Mutating a minibinder against a bS18 acetyltransferase

The target was [ribosomal protein bS18]-alanine N-acetyltransferase from Eubacteriales.

Target sequence: MTDVTIERMSSLNILGVKEISDLSFSSPWSLLSMEKELINKNAVYIVVKLGDKVVAFGGMWVVFDEGHITNIAVHPDYRRNNFGDVVVENLITIAKDINIVSMTLEVRASNIAAINLYKKHHFSVEGIRKNYYQHPKEDGYIMWNHNI

Starting binder sequence: DLQSYFSPDEDGFLRLFVDRFMVRAAYKGLKEDPERAARHAEEIFLRLRAIVRAGGGKGPPPAELLAEAKRILAELRA

Structure prediction before any mutation:
Amino acid sequence: MTDVTIERMSSLNILGVKEISDLSFSSPWSLLSMEKELINKNAVYIVVKLGDKVVAFGGMWVVFDEGHITNIAVHPDYRRNNFGDVVVENLITIAKDINIVSMTLEVRASNIAAINLYKKHHFSVEGIRKNYYQHPKEDGYIMWNHNI
Amino acid sequence: DLQSYFSPDEDGFLRLFVDRFMVRAAYKGLKEDPERAARHAEEIFLRLRAIVRAGGGKGPPPAELLAEAKRILAELRA
């Protein structure tokens, strides 16, 4: 049975993160930008592996006592395995450990699966950014969890 | 497909930091004089960016960023 492991984003797993990012986002971060994020003292990134394969990742910027999620993505071939829940759960666990009291994110209004995942983890829609996303143009929902 | 986007550069983080700082400091100018509030926010951003760049891109700890933002805002209000 192949083991699921959680680790910090690092130079050893970043190419797997880049692969998922390219498959998931219309304007993915460059590898250079991701490498700079490794030394960002105000950021937390985790990687979920199944065996040696990176299957999900996510991260947040820490501003005061708030966690601002920057990315969450699951490798398309591994969706239906609850890896999105694993990423969110681990980011919340880290947030609690560093005394973050609230977390927030933006998500495409049409991304019902992600919205439901975040609601499961006690995020709620609190605002709308009109035409926030491109390719295609779309509103973004602002979601908050105020009780980390 | 789970997505949230921010630019992954120091300017993006610093702009978010300043925006949250101005909101939490209950800066009166956000409603009463939004042009002045925007100028103060931009000045704070520019001065913090200079500090981060002078430190070779590693940036100061969050507590130092907050202390400096407070100092700059006090100067701008004087």

All structures and binding effects described here were predicted by computation, and none was measured.

The first candidate combined Asp1→Ser with Phe17→Val, and predicted affinity fell sharply from that of the starting design, which remained the incumbent. Binder Asp1 had formed a salt bridge with target Arg79, while Phe17, in the binder's first helix, had rested against target Val63 and Phe64. Lost charge or lost hydrophobic reach could have been responsible, but the mutant could not be placed reliably on the target.

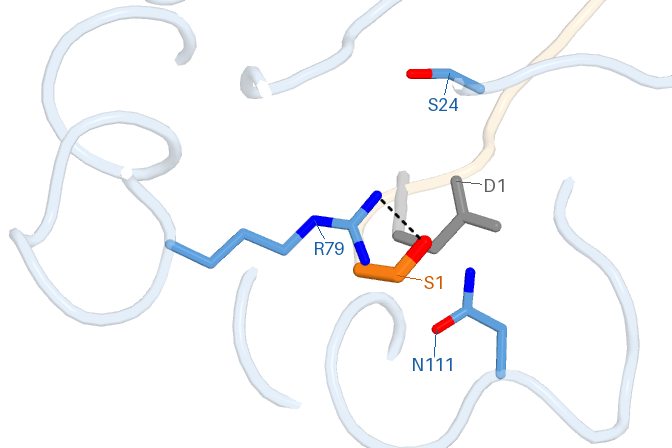
Asp1→Ser near target Arg79 and Asn111, with the old side chain in gray, the new one in orange and target residues in blue. Dashes in these pictures mark polar contacts in a single prediction; a bond that most other predictions lack is treated as absent in the text.

Leu2→Tyr with Phe17→Tyr was predicted to impair binding severely. Leu2, in the binder's N-terminal loop, had nestled among target Ile72, Ala114 and Leu117. Both mutations brought a hydroxyl to nonpolar surroundings, which may have been costly, although no dependable bound structure emerged to show it.

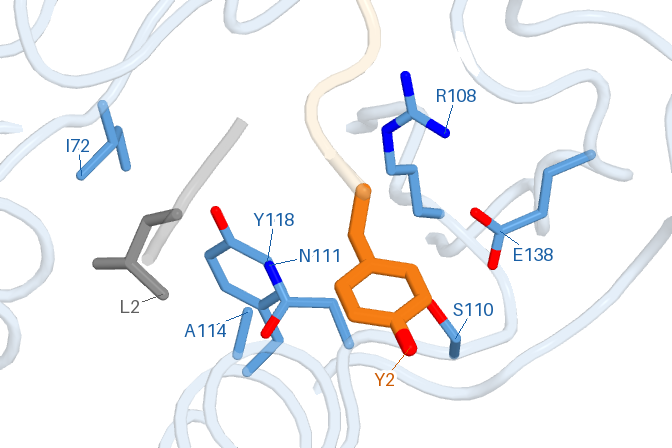
Leu2→Tyr laid onto the incumbent's pose, near target Ile72, Ala114 and Tyr118.

With Pro8→Arg and Phe17→Ile, predicted binding was greatly reduced. The binder's loop residue Pro8 had lain against target Trp29 and Ser33. Arginine may have loosened the loop, and isoleucine may have covered target Val63 and Phe64 less well than a ring, but the new contacts were uncertain.

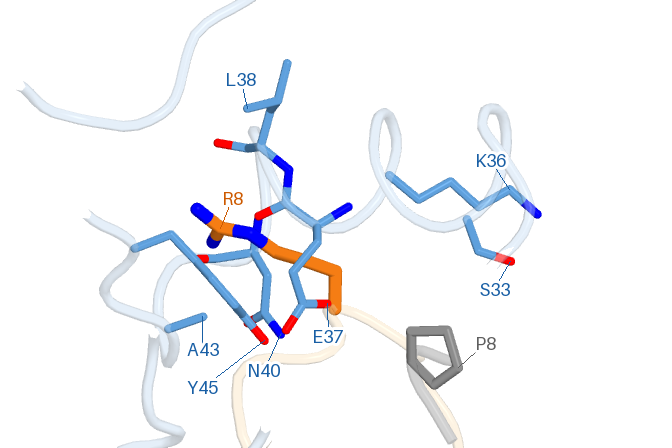
Pro8→Arg superimposed on the incumbent's pose, near target Ser33, Lys36 and Glu37.

Asp9→Phe and Gly12→Trp together were expected to reduce affinity substantially. Binder Asp9 had made no lasting target contact, and Gly12, in the first helix, had only grazed target Trp61. There may have been no room for an indole there, though the candidate gave no trustworthy binding geometry.

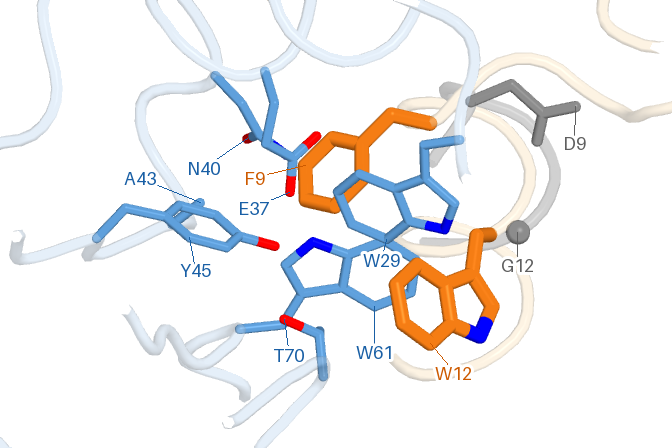
Gly12→Trp and Asp9→Phe laid onto the incumbent's pose, near target Trp29, Glu37 and Trp61.

The next candidate carried Ser4→Gln and Arg24→Trp, and its predicted affinity dropped steeply. Binder Ser4 had hydrogen-bonded to the backbone of target Ile69 and Glu106, and binder Arg24 had formed salt bridges with target Asp65 and Glu66. Glutamine was perhaps too long, and tryptophan offered the acidic patch no charge. How the mutant would sit remained unresolved.

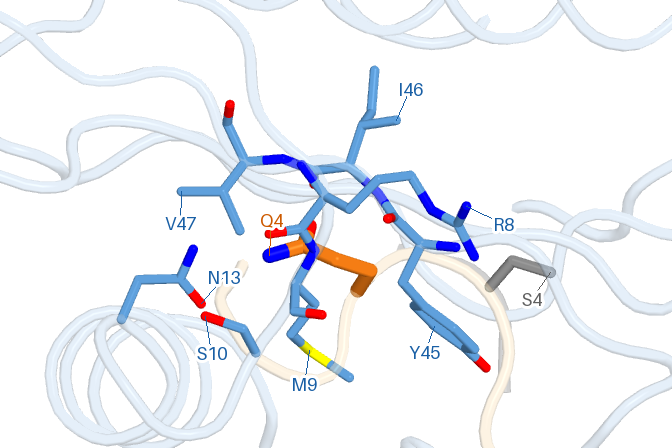
Ser4→Gln superimposed on the incumbent's pose, with target Arg8, Met9 and Tyr45.

Pairing Phe6→Trp with Phe13→His was predicted to impair binding heavily. Binder Phe6 had touched target Thr70, and binder Phe13 had covered target Asn42, Trp61 and Val63. Polar histidine plausibly suited that largely hydrophobic patch poorly, but without a reliable complex, crowding at position 6 was also possible.

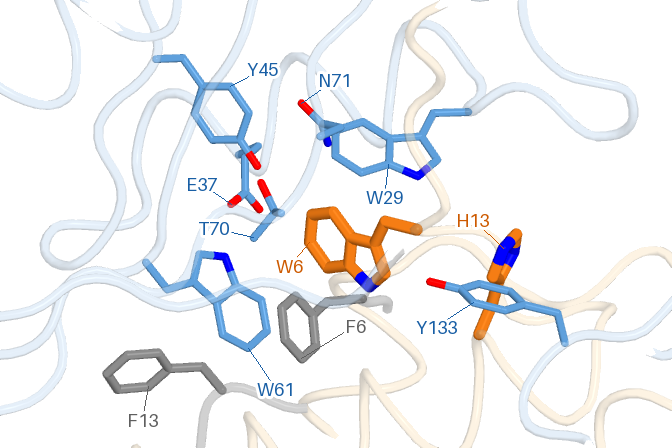
Phe6→Trp and Phe13→His with target Trp29, Trp61 and Thr70.

Gln3→Arg with Phe6→Tyr left predicted binding essentially unchanged. Binder Arg3 kept the contact with target Phe25 and also reached Trp29 and the backbone of Ser27, while the ring at binder position 6 moved from target Thr70 to Trp61. As the binder shifted, its Asp9 gained a hydrogen bond to target Ser33 and its Asp1 lost one to target Asn111. Gains and losses may have cancelled, and the starting design was still the incumbent.

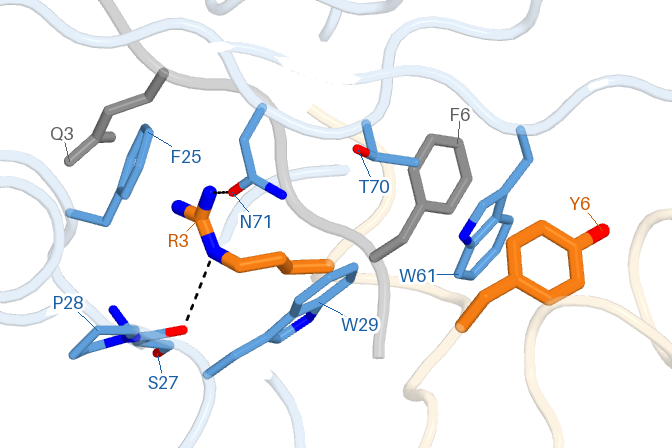
Gln3→Arg and Phe6→Tyr near target Phe25, Trp29 and Trp61, with the old binder laid onto the new pose.

The single mutation Pro62→Gln, in the binder's third helix, was predicted to improve binding greatly. Proline had only brushed target Asn42, whereas glutamine hydrogen-bonded to it and to the backbone of target Val62 and Phe64. An amide can both donate and accept hydrogen bonds, and it probably anchored this helix. The binder also settled differently, its Asp1 reaching target Ala73 and Val74, its Leu2 meeting target Ile69, and its Phe21 easing away from target Phe64. This candidate became the incumbent.

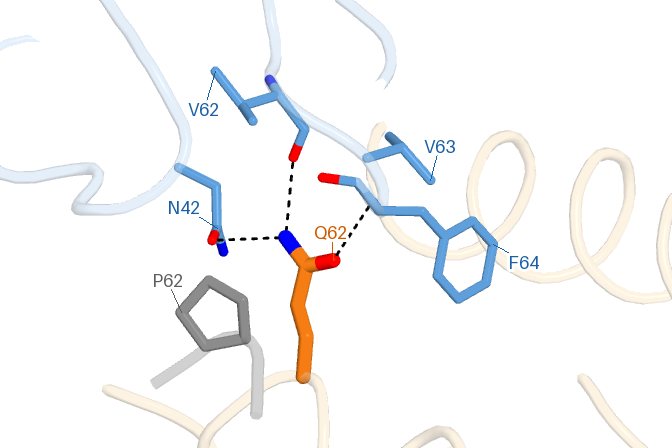
Pro62→Gln beside target Asn42, Val62 and Phe64.

On that background, Phe21→Ile and Arg24→Gln lowered predicted affinity sharply and were discarded. Binder Ile21 met target Phe64 more fully than phenylalanine had. Binder Gln24 also lay against Phe64, but a hydrogen bond to target Glu66 replaced the salt bridges to Asp65 and Glu66. The added packing apparently could not make up for the lost charge pairing.

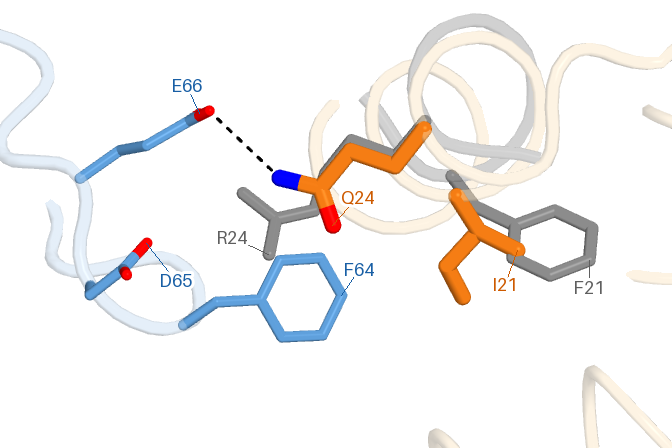
Arg24→Gln and Phe21→Ile with target Phe64, Asp65 and Glu66.

Asp1→Ser with Gly59→Leu was expected to enhance affinity, and both mutations entered the incumbent. Binder Ser1 retained contact with target Ala73 and a backbone hydrogen bond to Asn111, but gave up the interactions with target Phe25, Val74 and Arg79. In a binder loop, Leu59 skimmed target Asn40 and Asn42, whereas the glycine backbone had hydrogen-bonded to target Lys41. These contacts did not explain the gain. The result did suggest that Phe17→Val had been the greater liability in the first candidate.

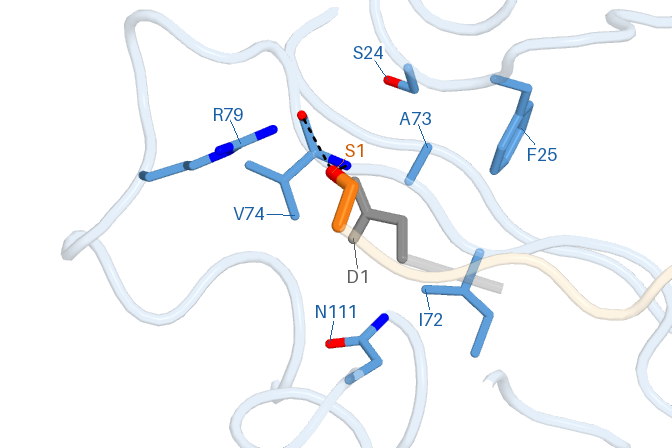
Asp1→Ser among target Phe25, Ala73, Arg79 and Asn111.

After Glu10→Trp, in the first helix, predicted binding was about the same, and the incumbent stood. A salt bridge to target Lys36 disappeared, and the indole found no stable partner. Elsewhere, binder Leu2 gained contact with target Val107 and binder Tyr5 lost contact with target Tyr133. The salt bridge probably contributed little, as is common for ion pairs exposed to water.

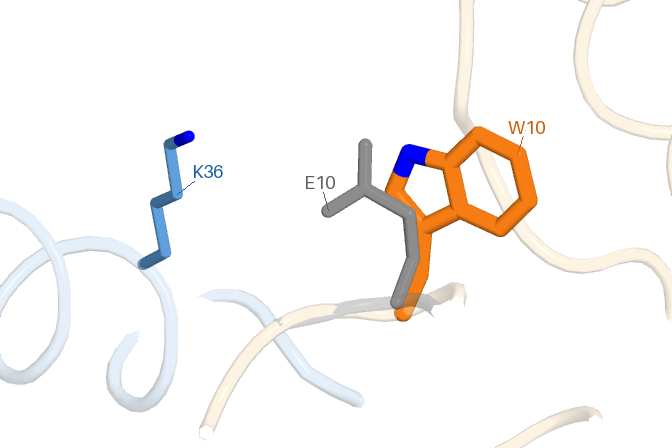
Glu10→Trp with target Lys36.

Arg20→Leu, further along that helix, was predicted to impair binding severely and was rejected. Arginine had stretched across target Val63, Phe64, His68 and Trp144 while pairing with Glu66. Leucine touched Val63, Phe64 and Glu66 but lost the salt bridge and the contacts with His68 and Trp144. The site appeared to need length and positive charge as well as nonpolar surface.

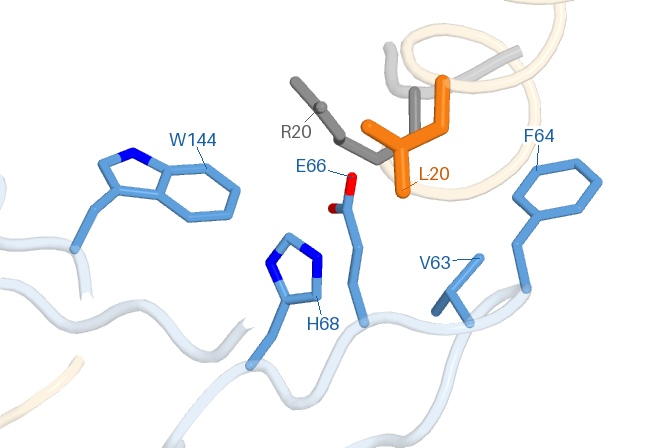
Arg20→Leu among target Phe64, Glu66, His68 and Trp144.

When Tyr5→Pro was combined with Phe6→Tyr, predicted affinity rose, giving a new incumbent. Binder Pro5 stayed against target Tyr132 and Tyr133, although the backbone hydrogen bond to Tyr132 was lost. Binder Tyr6 rested on target Trp61 as phenylalanine had, and binder Gln3 gained a hydrogen bond to the backbone of target Ser27. Proline may have stiffened the loop in its bound shape, but neither mutation was tested alone.

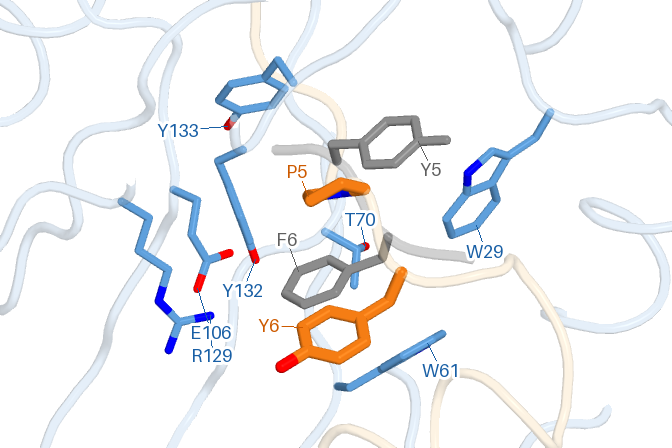
Tyr5→Pro and Phe6→Tyr with target Trp61, Tyr132 and Tyr133.

A candidate bearing Gly12→Val and Gln62→Leu had much lower predicted affinity and was set aside. Binder Val12 made fuller contact with target Trp61, and binder Leu62 lay against target Val63 and Phe64, but the glutamine's hydrogen bonds were gone. The N-terminal loop also changed partners, with binder Ser4 no longer packed against target Thr70, nor binder Tyr6 against Trp61. Loss of the polar anchor was a likely cause, perhaps compounded by crowding around Trp61.

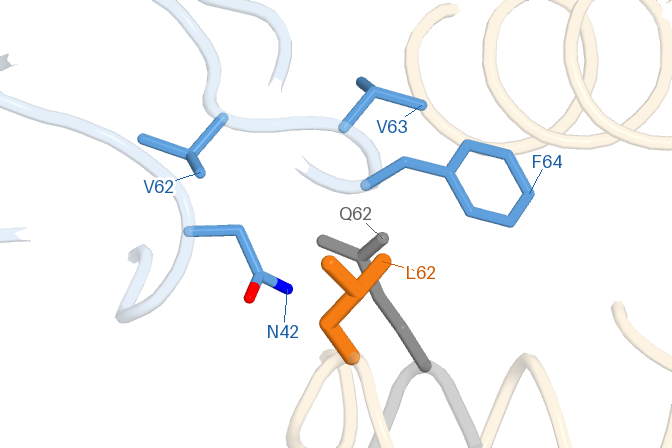
Gln62→Leu beside target Asn42, Val62, Val63 and Phe64.

Phe17→Leu with Arg20→Trp was expected to reduce affinity greatly, so the incumbent held. Binder Leu17 scarcely reached target Phe64, where phenylalanine had rested. Binder Trp20 kept target Val63 and Phe64, but lost His68 and Trp144 and offered Glu66 a hydrogen bond in place of a salt bridge. This echoed Arg20→Leu, though the smaller residue at position 17 may have added to the loss.

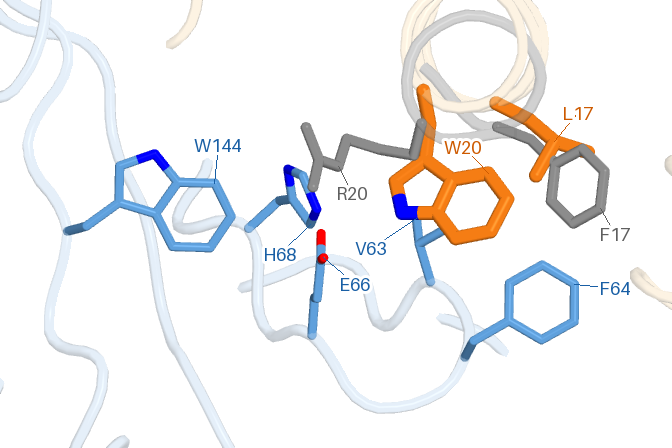
Arg20→Trp and Phe17→Leu among target Val63, Phe64, Glu66 and His68.

With Phe13→Ile and Leu16→Lys, predicted binding was reduced, and neither mutation was kept. Binder Ile13 held on to target Trp61 but lost Asn42 and Val63. Binder Lys16 still lay against target Trp61 and His68, adding a hydrogen bond to His68 and a salt bridge with Glu106, yet it too lost Val63. The new polar contacts seemingly did not repay the thinner hydrophobic cover and the cost of stripping water from lysine.

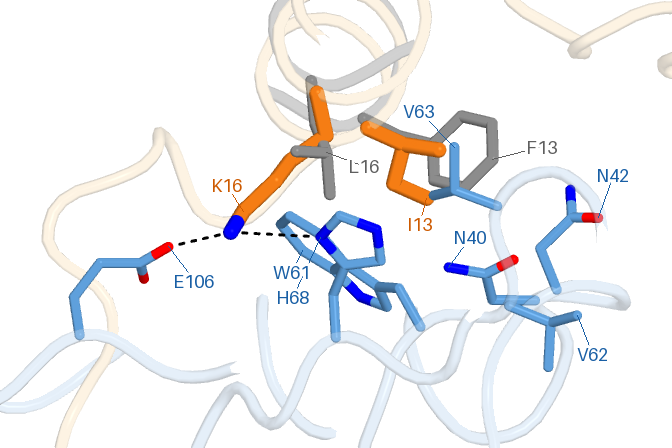
Leu16→Lys and Phe13→Ile with target Trp61, Val63, His68 and Glu106.

The best design overall carried Asp1→Ser, Tyr5→Pro, Phe6→Tyr, Gly59→Leu and Pro62→Gln. Its predicted binding was greatly improved over the start, and its interface was modelled with confidence.

Final binder sequence: SLQSPYSPDEDGFLRLFVDRFMVRAAYKGLKEDPERAARHAEEIFLRLRAIVRAGGGKLPPQAELLAEAKRILAELRA

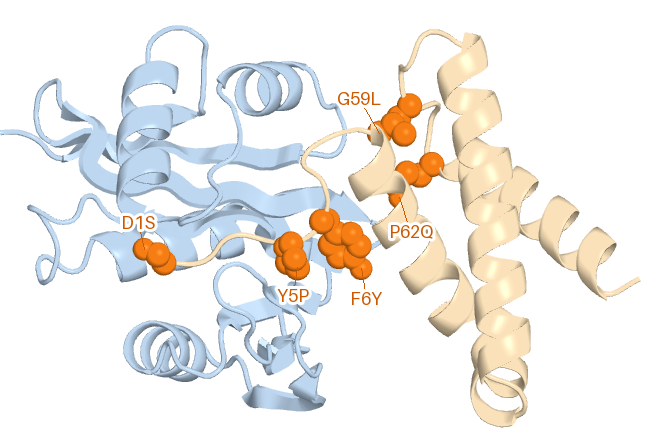
The whole final complex, with the target in pale blue, the binder in pale orange and side chains that differ from the start as orange spheres.

Against this target, the predictions favored a helix with a hydrophobic face next to long, positively charged side chains. Binder Phe13, Leu16 and Phe17 covered the surface formed by target Trp61, Val63, Phe64 and His68, while binder Arg20 and Arg24 met the acidic patch at target Asp65 and Glu66. A second helix in the interface supplied Gln62, whose amide bonded to target Asn42 and nearby backbone, and Leu66, which rested on target Phe64. The evidence was clearest for binder Arg20 and Gln62, each isolated by a single mutation.

In the binder's N-terminal loop, the favored design placed an aliphatic Leu2 among target Ile69, Leu105 and Tyr118, a small Ser4 against target Thr70, Pro5 against target Tyr132 and Tyr133, an aromatic residue 6 on target Trp61, and Pro8 on target Trp29. The salt bridges from binder positions 1 and 10 appeared dispensable. The predictions argued against neutralizing either arginine, making position 62 nonpolar, adding bulk at Gly12, or making the hydrophobic face smaller or more polar, although most of these warnings came from paired mutations.